The target is ribose 5-phosphate isomerase B from the Patescibacteria group.

Target sequence: MTIFLGSDHAGFKLKEIILEYLVKNGYQVKDLGNHNLSPNDDYPDYAAKAARAVQKNLKSDRGILICGSGQGVCMTANKFKGIRAALGYSIAAAKQSRAHGDSNVLCLPGLGLNQDQAKKIVNAWLKEKFSGEARHKRRLKKIAKIEKSN

Starting minibinder sequence: MSEREELLEKLKKHKRKSGEELDSISYVKYRRLIKDLEKGKDEKAKEFLEEVLDYFRKEGEKIFAKSEEDKKVYKDLEKVFERAEKLLR

Computed backbone of the complex, before any changes:
């Protein structure tokens, strides 16, 4: 499993913290940028890079994306076929996104989330499994059908 | 421009390629080296430099060999690390 990280300027500090945390805990991580703090950068550039990288191995690879609110990177990532990006504003939201939604991209707010909360959210998201219940599978098939028709 | 400022400029210039090619552990140390040099924390910067340089000497030529751009980055970083070693002694 490789974890791809991306952020704009608003997520840059938190991305650095998460990168170090994940590497310390033995994860294979790739930083897709931005690699320097750049106040005028645009979150779709980094969300797209991460989404494309995750698409190459949808079953095992993951993305973690950070912008100001997490909203923009989440919207952008969800434009990509097979990507299920979820807002991770809490441990419960991140866990449910896995258990019910089989999320493969986690989106975090860089401006409203302290680093200790972010580490707990990321850890919970990475460890939570898809439940596999029939109702959740059915809903994911409907999302996939919508995706195919657009 | 001081020697420290020149070294920082070159290290920052190569952050993208280093993030693409270095292993995760070495990339974290590379970013820490830059941060501590910026803040004048030379003892910490020296520690990170030694660790990144160890990996770079073992693997760097191989992993920075995919294009002419990569080879130029390798040669530039080699010089930057050597000068940084002297600066931080």

All structures here are predicted, and the binding outcomes are computed from them rather than measured.

Swapped into the starting binder, E20G+L22E+R31G sharply impairs predicted binding. Binder Arg31, on helix 2, originally forms salt bridges with target Glu16 and Asp31 and rests against Leu19, while binder Glu20 and Leu22 only graze target Lys30. The variant cannot be placed reliably. Trading arginine for helix-weakening glycine is a likely cause, though not an isolated one. The starting binder remains the working design.

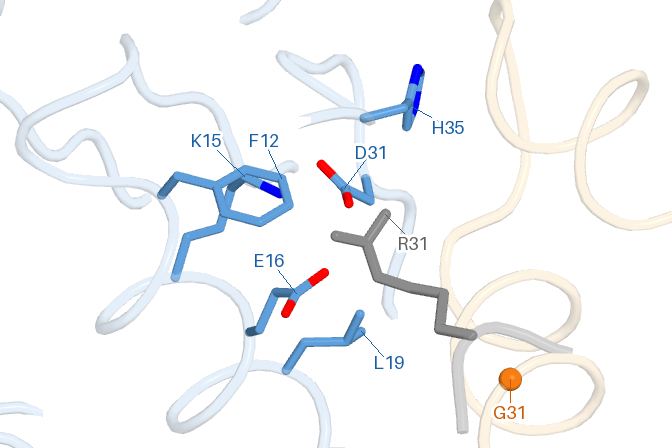
R31G near target Glu16, Leu19 and Asp31, with the old side chain gray, the new one orange and target residues blue. In every panel, a dashed line is a polar contact in that particular model; only those that persist from model to model count as bonds in the text.

The predicted outcome of K15A+D23E+D36N is an improvement. Binder Lys15 hydrogen-bonds to target Asn36 and the His35 backbone, whereas alanine hardly reaches either. Binder positions 23 and 36 make no lasting contact before or after. Elsewhere, binder Lys12 gains packing against target Asn36, and binder Arg31 loses its packing against target Glu16. These contacts do not readily explain the gain, but all three changes carry forward.

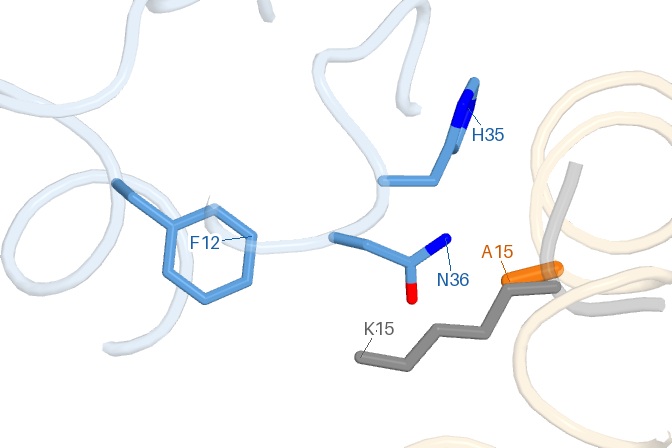
K15A beside target Phe12, His35 and Asn36.

The modelled interaction of the I25T+I63L variant gains strength over the working design. Binder Ile25 packs against target Val23, which the smaller threonine only brushes, and binder position 63 stays off the interface. Binder Ala15 now settles against target His35, so a small shift in the fit may contribute. Both changes are kept.

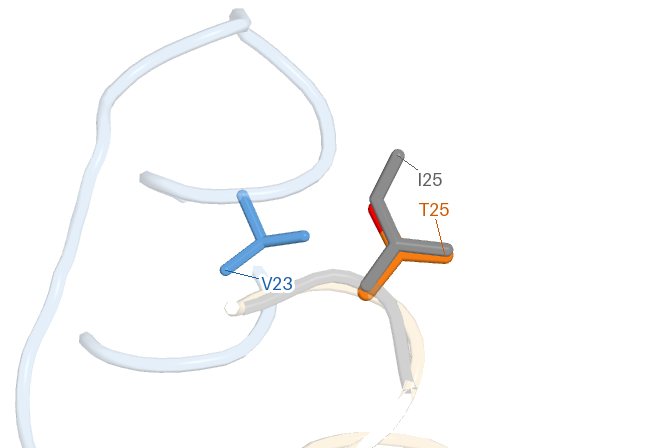
I25T beside target Val23.

Predicted affinity following R16P+G19A+L49A turns out higher. Binder Pro16 preserves arginine's packing against target His35, and binder position 19 goes from skimming target Lys30 and Asp31 to resting on His35 too. Alanine's methyl group may suit that ring while steadying helix 1. Binder position 49 has no stable contact either way. Binder Thr25 closes onto target Val23, while binder Ala15 loses its His35 packing and binder Tyr27 its hydrogen bond to target Asp31. This becomes the working design.

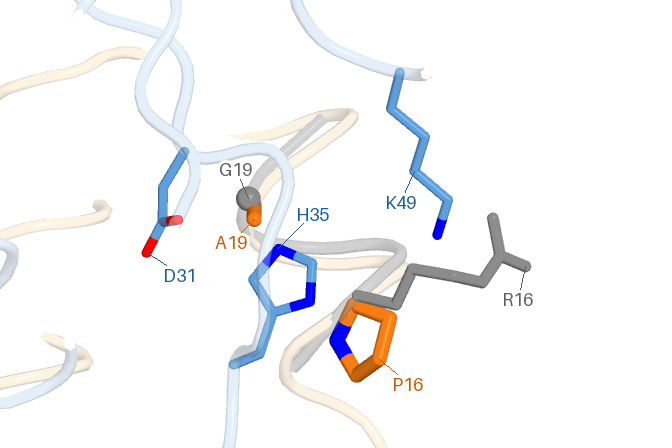
G19A and R16P with target Asp31, His35 and Lys49.

Introduced into the working design, K12Y+L22F+D54E leaves predicted binding about the same. Binder Tyr12 keeps lysine's backbone hydrogen bond and packing with target Asn36, and binder Phe22 keeps leucine's backbone hydrogen bond to target Lys30. Main-chain bonds plausibly care little about the side chain. Binder position 54 remains out of contact, and none of the changes is kept.

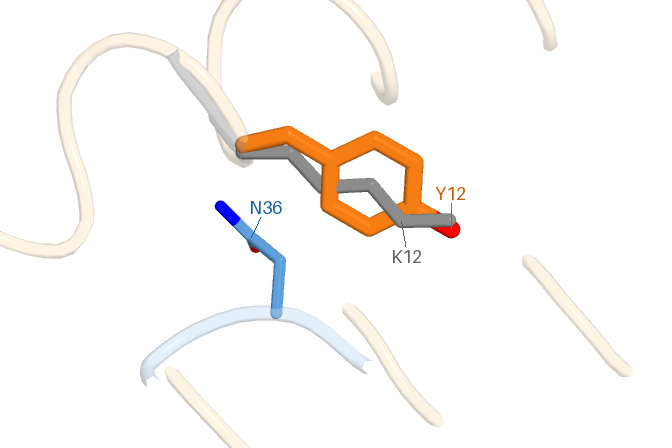
K12Y beside target Asn36.

The outcome of A15L+E20D+R31H for target engagement is a large predicted loss. In the working design, Arg31 bridges to target Glu16 and hydrogen-bonds to the His35 backbone. Binder Glu20 has a backbone hydrogen bond to target Lys30, and binder Ala15 lightly touches target His35 and Asn36. The variant has no dependable binding mode, perhaps because histidine is too short and too weakly charged to replace arginine. It is set aside.

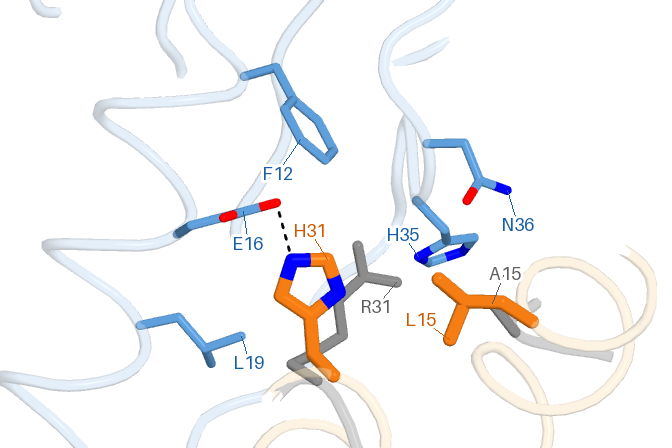
R31H and A15L with target Glu16, Leu19, His35 and Asn36.

The interaction predicted for A19G+S26F+V28L is far weaker than the working design's. Binder Val28 nestles among target Leu19, Glu20 and Val23, binder Ala19 lies against target His35, and binder Ser26 has no regular partner. No convincing complex emerges after the changes, which are dropped. Leucine may fit valine's niche poorly, or glycine may loosen helix 1.

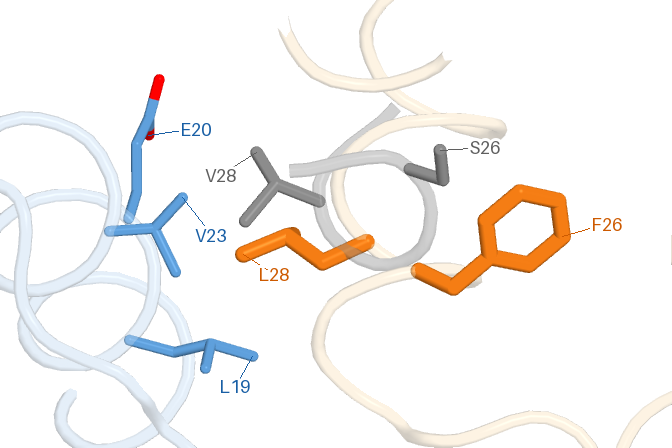
V28L and S26F near target Leu19, Glu20 and Val23.

Computed affinity following A19R+S24W+R32E turns out much lower. The variant's position is uncertain, but each change has a plausible cost. Binder Ser24 fits against target Val23 and hydrogen-bonds to the Val29 backbone, a snug spot for tryptophan. Binder Arg32 pairs with target Glu20, which glutamate should repel, and arginine replacing binder Ala19 could crowd target His35. The working design stands.

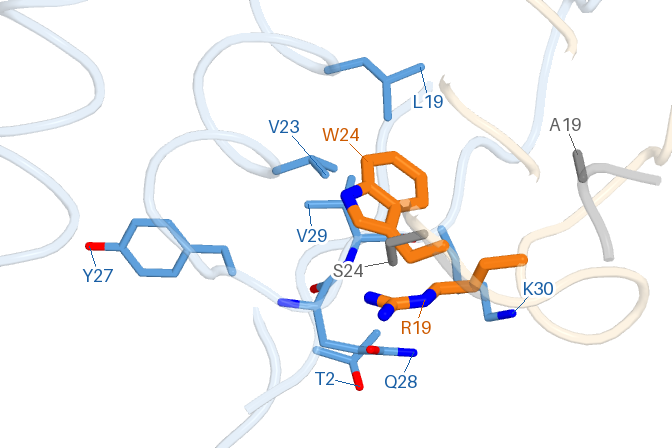
S24W and A19R laid onto the earlier design's pose, near target Val23, Val29 and Lys30.

Made in the working design, K12Y+L22F does not appreciably alter predicted binding. The backbone hydrogen bonds to target Asn36 and Lys30 persist, as does the packing on Asn36. The same pair behaves similarly with D54E added, suggesting that change contributes little. The pair is not adopted.

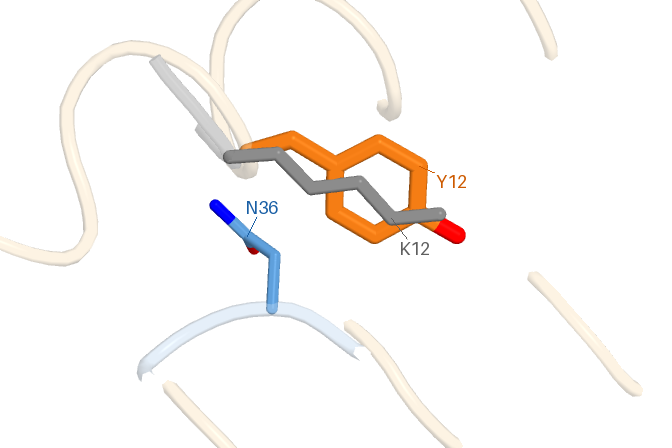
K12Y with target Asn36.

For K12H+E20H+K35M, the computed outcome is a large loss. Binder His12 keeps lysine's contacts with target Asn36 and adds a hydrogen bond, and binder His20 retains the backbone bond to target Lys30. However, binder Lys35 forms salt bridges with target Glu16 and Glu20, whereas neutral methionine scarcely reaches Glu16. Binder Ala19 also loses its packing against target His35. The missing charge pairing is a reasonable suspect, and the changes are discarded.

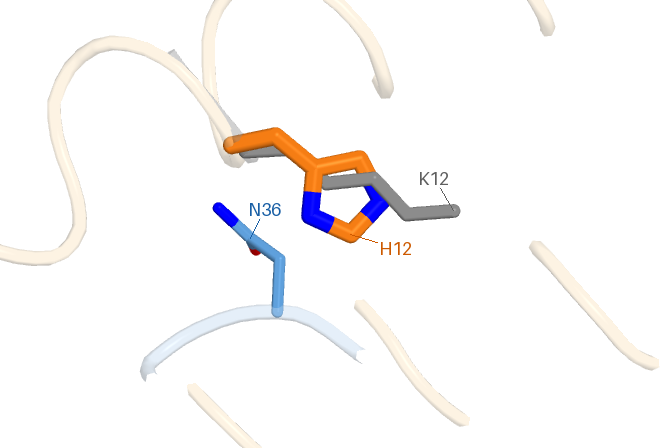
K12H beside target Asn36.

The modelled interaction of A15T+E20W+K35R loses a great deal of strength against the working design. Beforehand, binder Ala15 grazes target His35 and Asn36, binder Glu20 makes its backbone bond to target Lys30, and binder Lys35 pairs with target Glu16 and Glu20. Afterwards there is no trustworthy placement. Arginine preserves the charge, so side-chain size or shape at any of these sites may be responsible. Nothing carries forward.

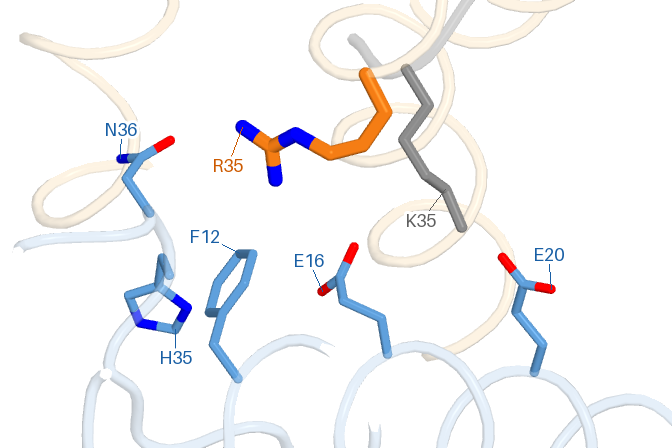
K35R near target Phe12, Glu16 and Glu20.

Expected affinity following P16S+Y27S+R31N is far lower. Binder Pro16 normally meets target His35, binder Tyr27 lies across target Leu19 and Asp31, and binder Arg31 reaches target Glu16 and His35. Small neutral polar replacements probably supply neither the packing nor the salt bridge. The variant finds no clear docking position and is dropped.

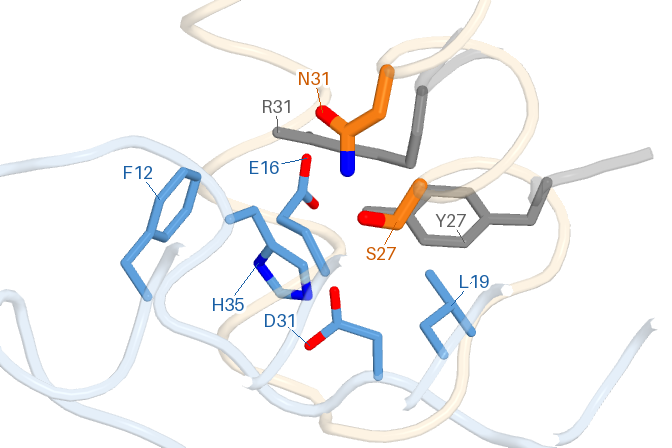
R31N and Y27S laid onto the earlier design's pose, near target Glu16, Leu19, Asp31 and His35.

Swapped into the working design, A15K+A19G+N36D severely impairs predicted binding. The changes remove the binder Ala19 methyl from target His35 and lengthen binder Ala15 beside it, while binder Asn36 has no steady contact to lose. The variant lacks a well-defined pose and is not kept. All three changes restore starting residues, so their effect may depend on later additions such as Pro16.

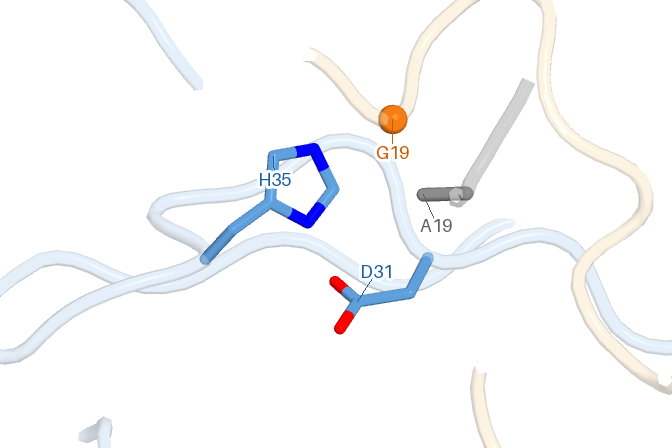
A19G with target Asp31 and His35.

The predicted result of K12F+P16R+A19G is a steep loss of engagement. Binder Lys12 contacts target Asn36, and binder Pro16 and Ala19 both press on target His35, but the variant yields no reliable complex to compare, so the working design stays. Every design that restores Gly19 fares badly, which suggests alanine matters, although that change is never made alone.

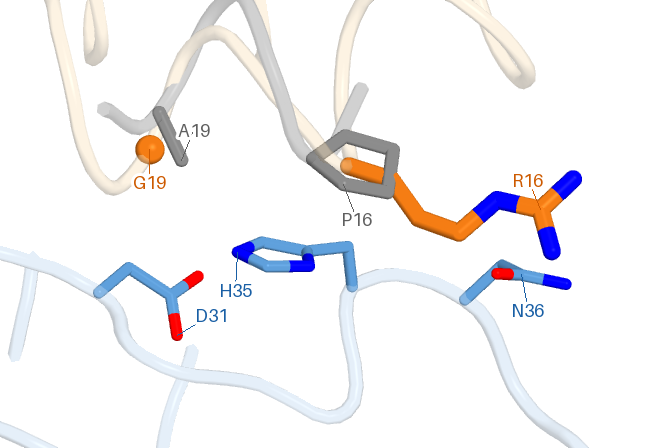
A19G and P16R near target Asp31, His35 and Asn36.

The interaction made by K12R+E23G+Y27F is predicted to lose strength against the working design. Binder Arg12 keeps the contacts with target Asn36, and binder Phe27 covers target Leu19 and Asp31 as tyrosine does. Binder position 23 stays out of contact, but nearby Thr25 loses its packing against target Val23. A more flexible loop with Gly23 is one possible reason. The changes are left behind.

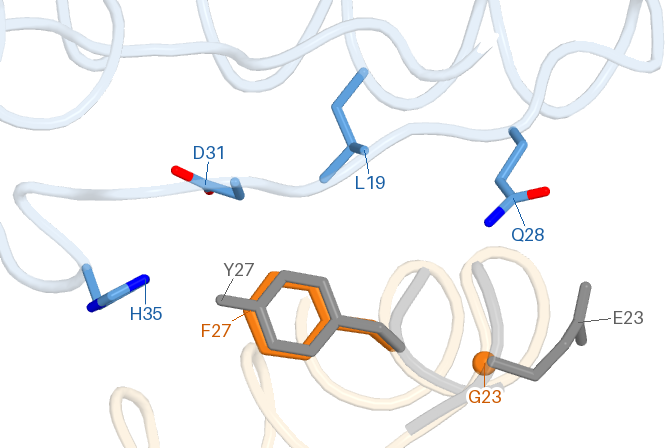
Y27F and E23G with target Leu19, Gln28, Asp31 and His35.

Modelled affinity following S24D+Y27F turns out much lower. No credible pose remains, and the design is discarded. Phenylalanine preserves binder Tyr27's packing in the preceding design, so suspicion leans toward S24D. Aspartate would put a charge beside target Val23 and, unlike serine's hydroxyl, could not donate a hydrogen bond to the target's Val29 backbone.

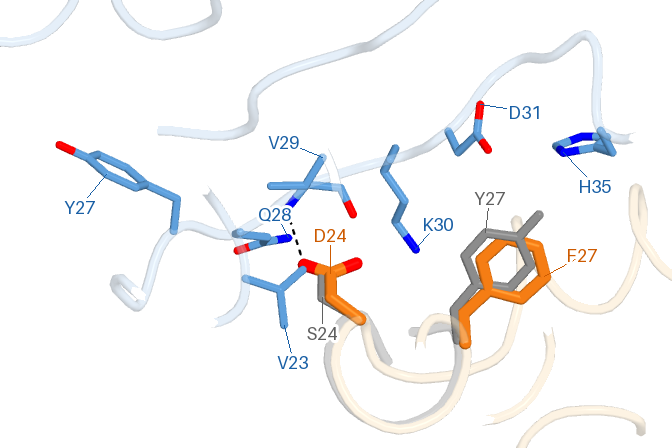
S24D and Y27F near target Val23, Val29 and Asp31.

Added to the working design, S18V+L22F+F56L boosts predicted binding. Binder Phe22 keeps leucine's backbone bond to target Lys30, and binder positions 18 and 56 have no persistent contact before or after. Binder Tyr27 regains its hydrogen bond to target Asp31, possibly through a subtle adjustment of the fold. No single change can take the credit, and all three are kept.

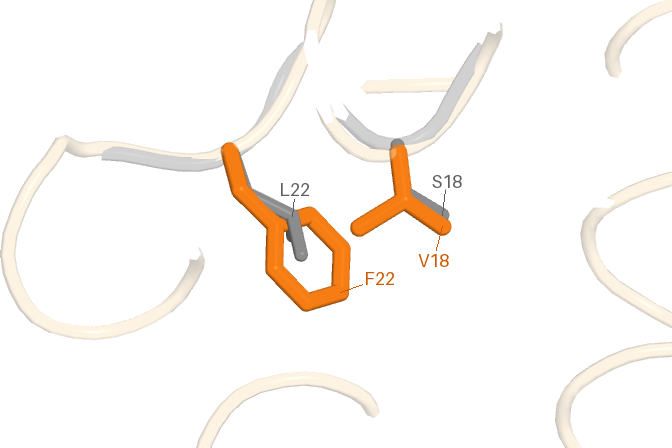
L22F and S18V, with no target residue close enough to be drawn.

That design is the best overall, with far better predicted binding than the start and a confidently modelled interface. It carries K15A+R16P+S18V+G19A+L22F+D23E+I25T+D36N+L49A+F56L+I63L.

Final sequence: MSEREELLEKLKKHAPKVAEEFESTSYVKYRRLIKNLEKGKDEKAKEFAEEVLDYLRKEGEKLFAKSEEDKKVYKDLEKVFERAEKLLR

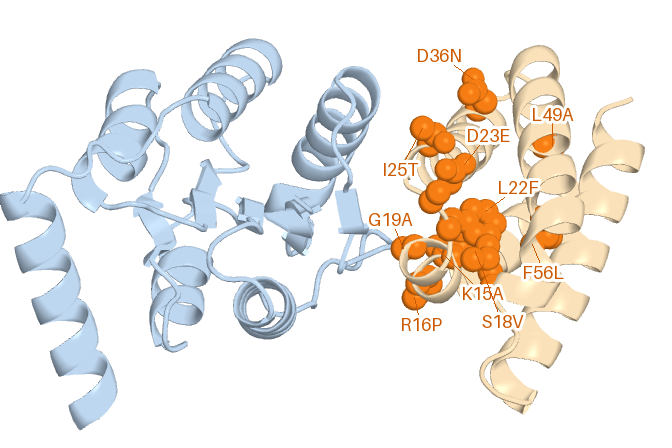
The final complex, with the target pale blue, the binder pale orange and side chains that differ from the start as orange spheres.

The predictions favor a binder whose helix 2 combines positive charge with close packing. Binder Arg31 pairs with target Glu16, and binder Arg32 and Lys35 with target Glu20. Compact Thr25 and Val28 and aromatic Tyr27 on the binder cover the target's Leu19 and Val23 patch, with the tyrosine also hydrogen-bonding to target Asp31. Binder position 24 suits a small hydrogen-bond donor such as serine, facing the target's Val29 backbone.

On helix 1, the models favor small nonpolar Pro16 and Ala19 against target His35. Binder positions 12, 20 and 22 make backbone hydrogen bonds, and 12 and 22 tolerate tyrosine and phenylalanine respectively, but every design replacing binder Glu20 fares much worse. The predictions also disfavor removing positive charge at binder positions 31, 32 or 35, enlarging 15, 19, 24 or 28, and returning to Gly19. Because these changes come in combinations, each warning is an inference.